Target, a bacterial bifunctional riboflavin kinase/FMN adenylyltransferase (possibly a single domain of it): MAGPPYRVSGTVVQGDGRGRRIGFPTANLETWPRQVLPANGVYACWAGLADRAAPHPAVVNIGVRPTFGGQSMTVEAHLIHFAGDLYGQTLALDFVQRLRGEQRFAGIEALVAQIANDREAAQQTLASL

Starting design, a 63-residue minibinder: MKNNNAIVYIYVKQGKTESYLADLEVPKTEKEKDIKKKLKKVKKAVKKIFDGAEIEMSYEVEN

A model of the two together, with the target as the first chain:
């Protein structure tokens, strides 16, 4: 029996990749300063939004990104088939399964395949709950 | 082991927003026009995966 999913909460803030996109929203979360993050990687998550009763499926990347003036640990949530403005909202991410570690790709065909596989794997993992 | 590759950080832009997509390794000798050609293929694929969303690509290179 697995325990409850690990949860990370944060406010969607302005980062280098700001704001809302049609069909592939990106949210950069400002988390509580001492909150322990899962290991770097790509995860299947449920995203809880205050204005919705049901959680939304998401692919979440935990990593280090170059930003203006330095580097920082980032939590980037890509909500699947979501249309809406996430900026300024609080997201609660329930981490269900690590899909893979961070990767560098030697070819674009592998990169494109992995993006599609991440989305599909997240959807399949989350549907099986 | 010597590192003969550069890293291309690929971003997807939609309107005023930008999100990180992935790292791509290329030879340090890779020319900018060839990097742009690869990004064109990535853009096409991302649009297909995300139901034809109107997007642009950008990138940064770290040698």

The site spans target strands, loops and a helix. At the start, the binder's second strand runs past target T26 and R65 and pairs with the backbone of F105, beside R104. The binder's helix lies against the target's helical face from I108 to R119. All structures and binding effects described here are predicted by computation, and none is measured. Substitutions always refer to the binder, and each variant is built on and compared with the working design, the best so far.

E60F, in the third strand, is predicted to be helpful. The glutamate has no lasting contact, whereas the phenylalanine rests on target P66, a natural partner for an aromatic ring. The binder also shifts, bringing its T17 to target D85 and its E18 to target F24, so the benefit may extend beyond the ring itself. E60F is carried forward.

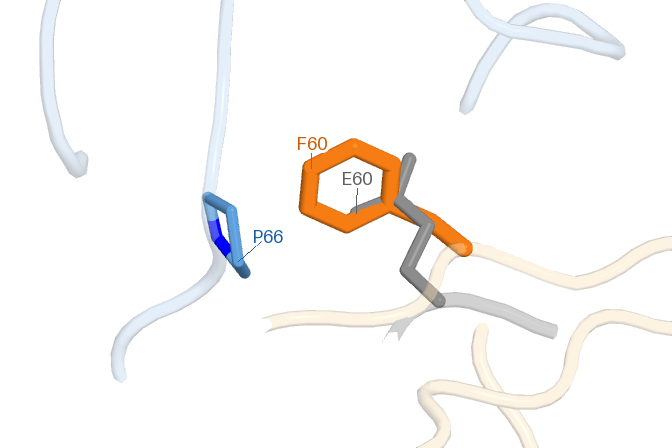
E60F and target P66, with the old side chain in gray, the new one in orange and target residues in blue. In every panel, a dashed line is a polar contact in that particular model; the text follows the consensus of the predictions, so the two can differ.

With T17V in the second strand and F50K in the helix, the modelled interface improves. Valine gives up threonine's hydrogen bond to target D85 but nestles among target V12, A27, L86 and Y87, a largely nonpolar group suited to its methyls. Lysine replaces a ring that only grazes target H78 and donates a hydrogen bond to the backbone of target L79. Either could account for the gain, and both join the working design.

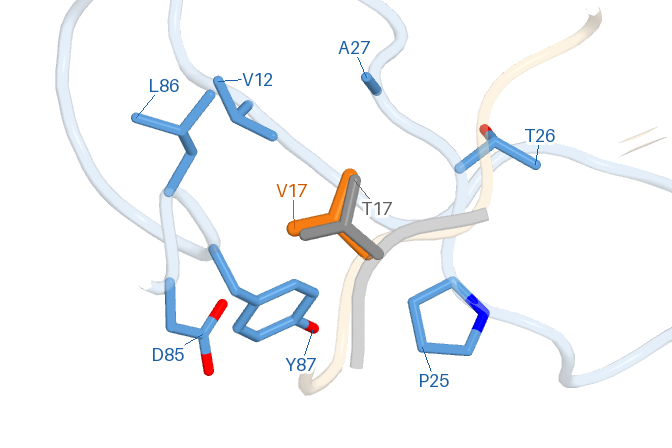
T17V among target V12, A27, D85, L86 and Y87.

Y20H, in the second strand, is disfavored by the calculation. Tyrosine lies against target N61, R65 and E76, while its backbone hydrogen-bonds to E76 and H78. Histidine stays against R65 and E76 and adds a hydrogen bond to R65, but loses N61 and both backbone bonds. The larger ring probably seats the strand better, and it stays.

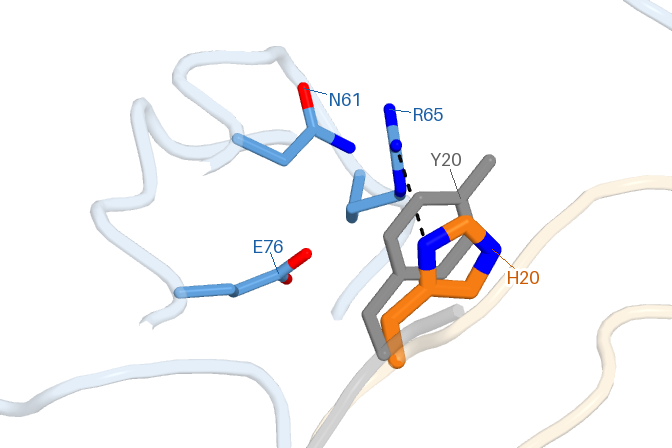
Y20H beside target N61, R65 and E76.

Y9R, in the first strand, is predicted to destabilize the complex severely. The tyrosine's contact with target P66 gives way to a salt bridge with target E102. The binder moves, and its Q14 and K16 lose their hold on target F82, D85 and Y87. One new charge pair apparently cannot make up for this, and Y9 is retained.

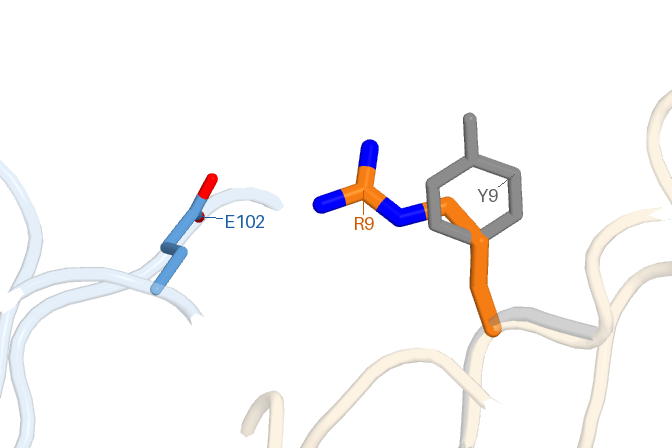
Y9R and target E102, with the old binder laid onto the new pose.

Combining K16I, in the loop before the second strand, with V17Y is predicted to be very harmful. In the working design, K16 lies against target D85 and Y87 and bonds to D85 through its backbone, while V17 occupies the neighboring nonpolar patch. The variant cannot be placed reliably, so its contacts are unknown. Tyrosine may be too bulky for the patch, or the lysine may be missed. Neither substitution is kept.

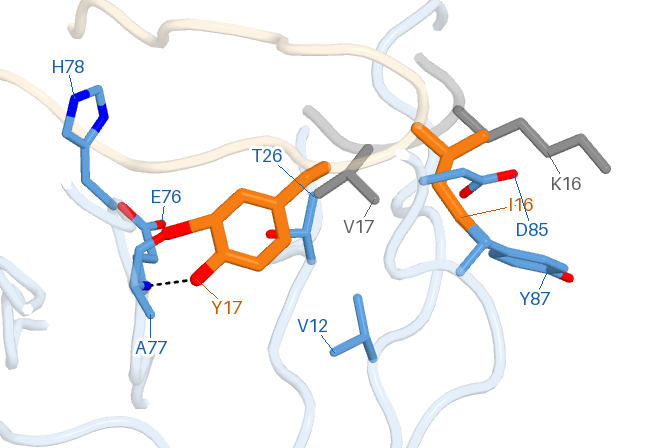
V17Y and K16I with target residues including V12, T26, D85 and Y87.

When V17N is paired with F60E, the modelled interface deteriorates sharply. Again, no dependable binding arrangement emerges. Asparagine would bring a polar amide to the patch around target L86, and glutamate removes the ring that now rests on target R21. Both sacrifice nonpolar surface, but their effects cannot be separated, and the pair is dropped.

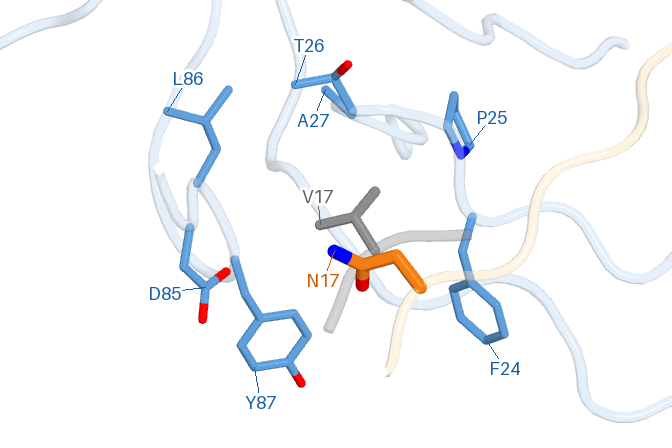
V17N near target A27, D85, L86 and Y87.

The calculation strongly disfavors D23S, in the second strand. Aspartate both lies against target R104 and forms a salt bridge with it, whereas serine retains only the backbone bond to target F105. The binder shifts, and its V17 leaves target A27 and L86. Losing all contact with R104 at this position may loosen the strand, so the working design is unchanged.

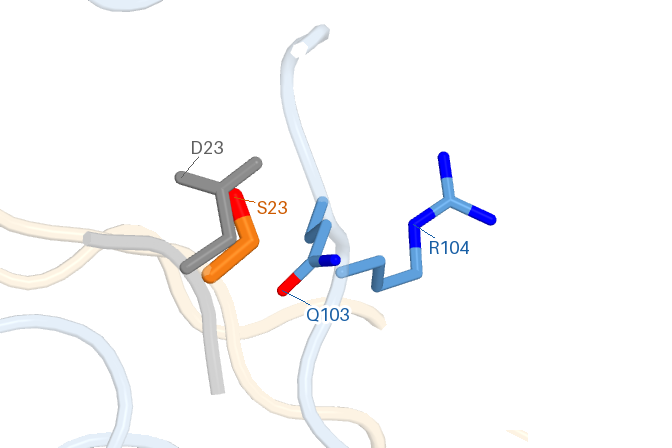
D23S beside target Q103 and R104.

Q14H, in the first strand, together with F60E is predicted to destabilize the complex greatly. The original glutamine hydrogen-bonds to the backbone of target F82 and touches A83, which a shorter, stiffer histidine may be unable to do. The ring against target R21 is removed too. With no trustworthy placement of the variant, the cause remains open, and both substitutions are discarded.

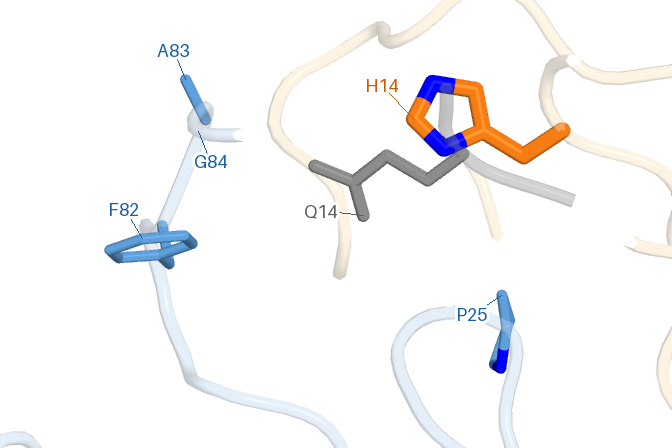
Q14H near target P25, F82, A83 and G84.

Y20T with F60L is also predicted to be very harmful. Threonine hydrogen-bonds to target E76 and still touches R65, but it lacks tyrosine's contact with N61 and backbone bond to H78. Leucine only brushes target P66, in place of phenylalanine's contact with R21. The result fits a preference for large rings at these positions, without showing which matters more. Both rings stay.

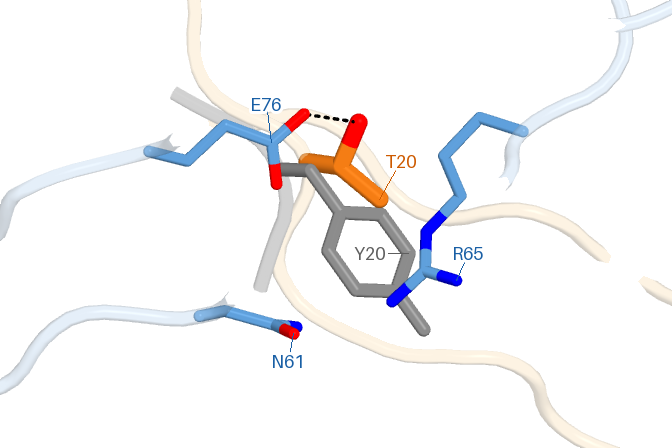
Y20T beside target N61, R65 and E76.

S19T in the second strand and I49M in the helix are together predicted to stabilize the complex. Serine makes only glancing contacts, while threonine, with its extra methyl, settles against target E76 and H78. Methionine keeps isoleucine's contact with target R119, trades I115 for I80, and pairs its backbone with target H81. These gains plausibly outweigh the loss of binder Y20's backbone bond to target E76. The two enter the working design together.

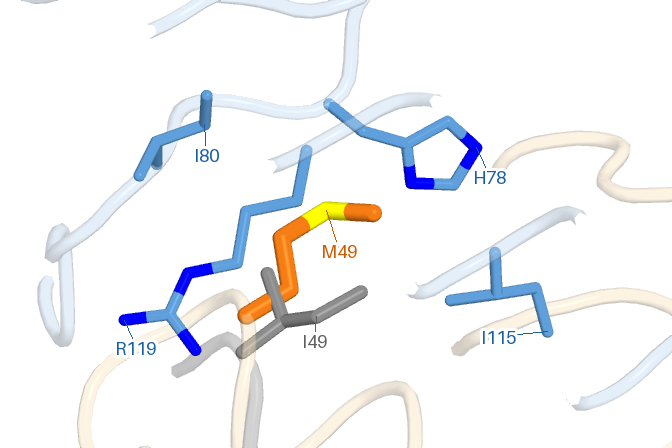
I49M among target H78, I80, I115 and R119.

E25F, in the second strand, plus F60Y is predicted to be harmless, with no clear benefit. Like glutamate, F25 lies against target R104 and bonds to the F105 backbone, and it also reaches A106. Y60 rests on target F24, whereas F60 at this stage only skims target R20. The added contacts bring no net gain, and neither substitution is adopted.

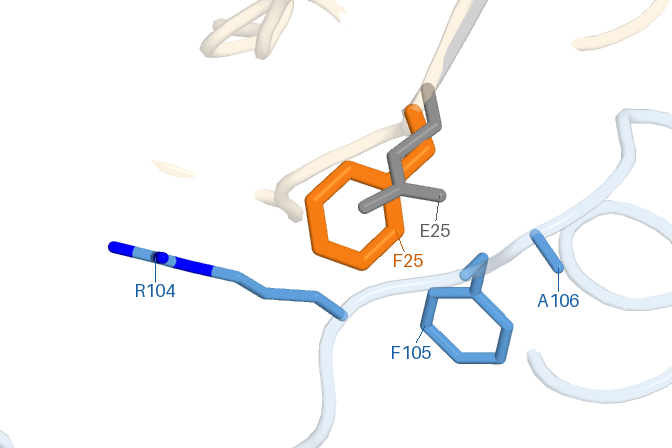
E25F beside target R104, F105 and A106.

With I7N and L21Y, in the first and second strands, the modelled interface deteriorates badly. Asparagine still touches target R104, and tyrosine keeps leucine's contact with target H78 while adding I115. Elsewhere, however, binder V12, V17 and A22 lose target H78, L86 and F105, respectively. The bulkier tyrosine may push the surfaces apart, though the polar asparagine could also be responsible. I7 and L21 remain.

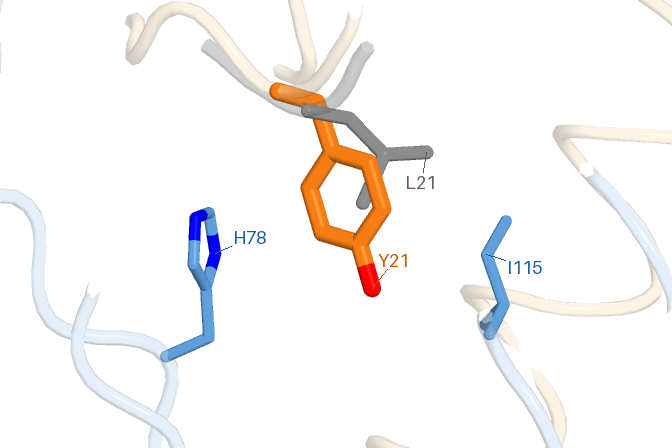
L21Y with target H78 and I115.

D23V is disfavored by the calculation. Valine preserves the contact with target R104 and the backbone bond to target F105, but cannot form the salt bridge. The penalty is smaller than for serine, which suggests that covering R104 has value in itself. Valine is not kept.

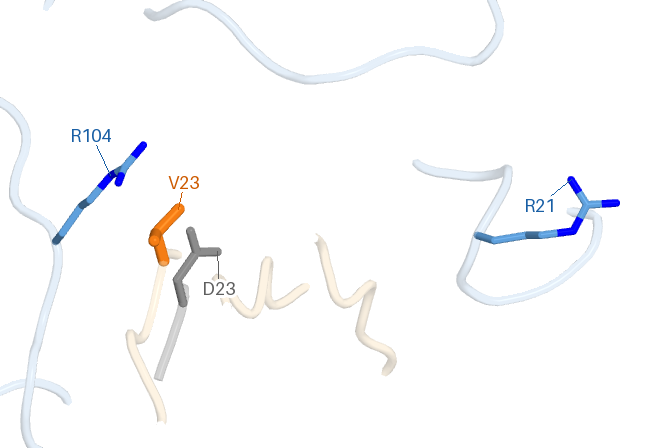
D23V near target R21 and R104.

D23T combined with D51G, in the loop after the helix, is predicted to be helpful. Threonine makes the same contacts as valine, also without a salt bridge. Glycine largely withdraws from target H81, and binder F60 returns to target R21. These contacts do not readily explain the gain. Threonine's hydroxyl may suit the polar surroundings, or glycine may ease the turn out of the helix. Both are carried forward.

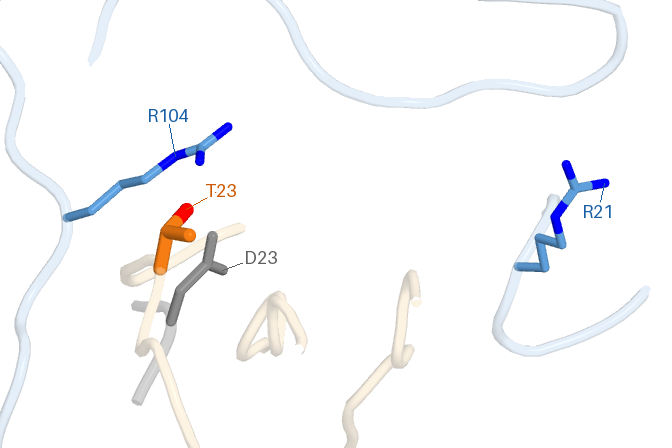
D23T near target R21 and R104.

A53Q, in the same loop, is predicted to destabilize the complex. Either residue touches target A83, but with glutamine present, binder Q14 loses its hydrogen bond to the backbone of target G84. The longer side chain may crowd this corner, and alanine stays.

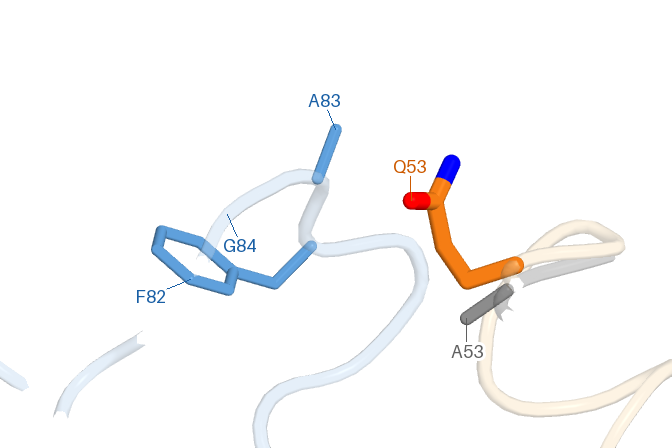
A53Q beside target F82, A83 and G84.

K41Y, in the helix, is predicted to be roughly neutral. Lysine lies along target I108 and forms a salt bridge with E109, while tyrosine makes only light contact with I108 and V112. The lysine's contacts therefore seem dispensable, but the ring offers no advantage and is not adopted.

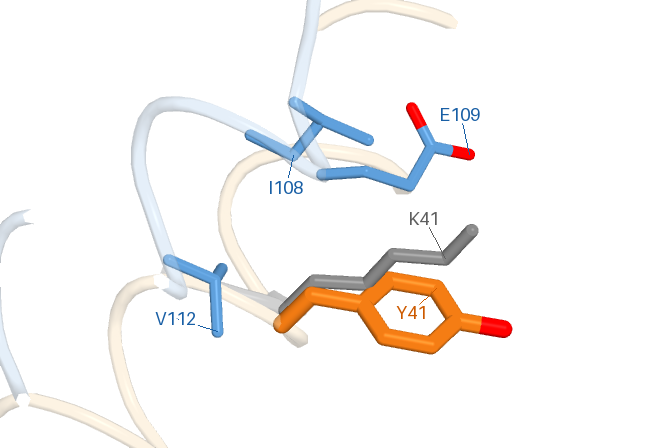
K41Y near target I108, E109 and V112.

The best design overall carries T17V, S19T, D23T, I49M, F50K, D51G and E60F. It has a confidently modelled interface and is predicted to bind far better than the starting design.

Final design: MKNNNAIVYIYVKQGKVETYLATLEVPKTEKEKDIKKKLKKVKKAVKKMKGGAEIEMSYFVEN

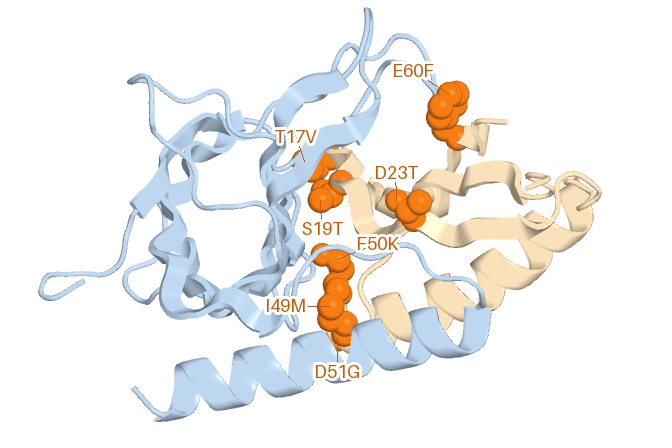
The whole final complex, with the target in pale blue, the binder in pale orange and side chains that differ from the start as orange spheres.

Against this target, the predictions favor a binder whose second strand is held by backbone bonds to target T26, H78 and F105. Along that strand they favor a compact nonpolar residue at 17 for the patch around target L86, and tyrosine at 20 against target N61, R65 and E76. Position 23 should cover target R104, with aspartate or, alongside G51, threonine. Threonine at 19 is favored in company with methionine at 49. The binder's helix meets target I108, L111 and I115, with V42 and A45 supplying small nonpolar side chains, while M49 and K50 bond to the backbone of target H81 and F82. Aromatic rings are preferred at binder positions 9 and 60, and a small residue at 53 appears to leave Q14 room to reach the target loop.

The calculations argue against arginine at 9, smaller replacements for Y20, serine or valine at 23 and glutamine at 53. Tyrosine or asparagine at 17, tyrosine at 21 and a nonaromatic residue at 60 in place of the ring also warrant caution, although each of these substitutions is tested only alongside another.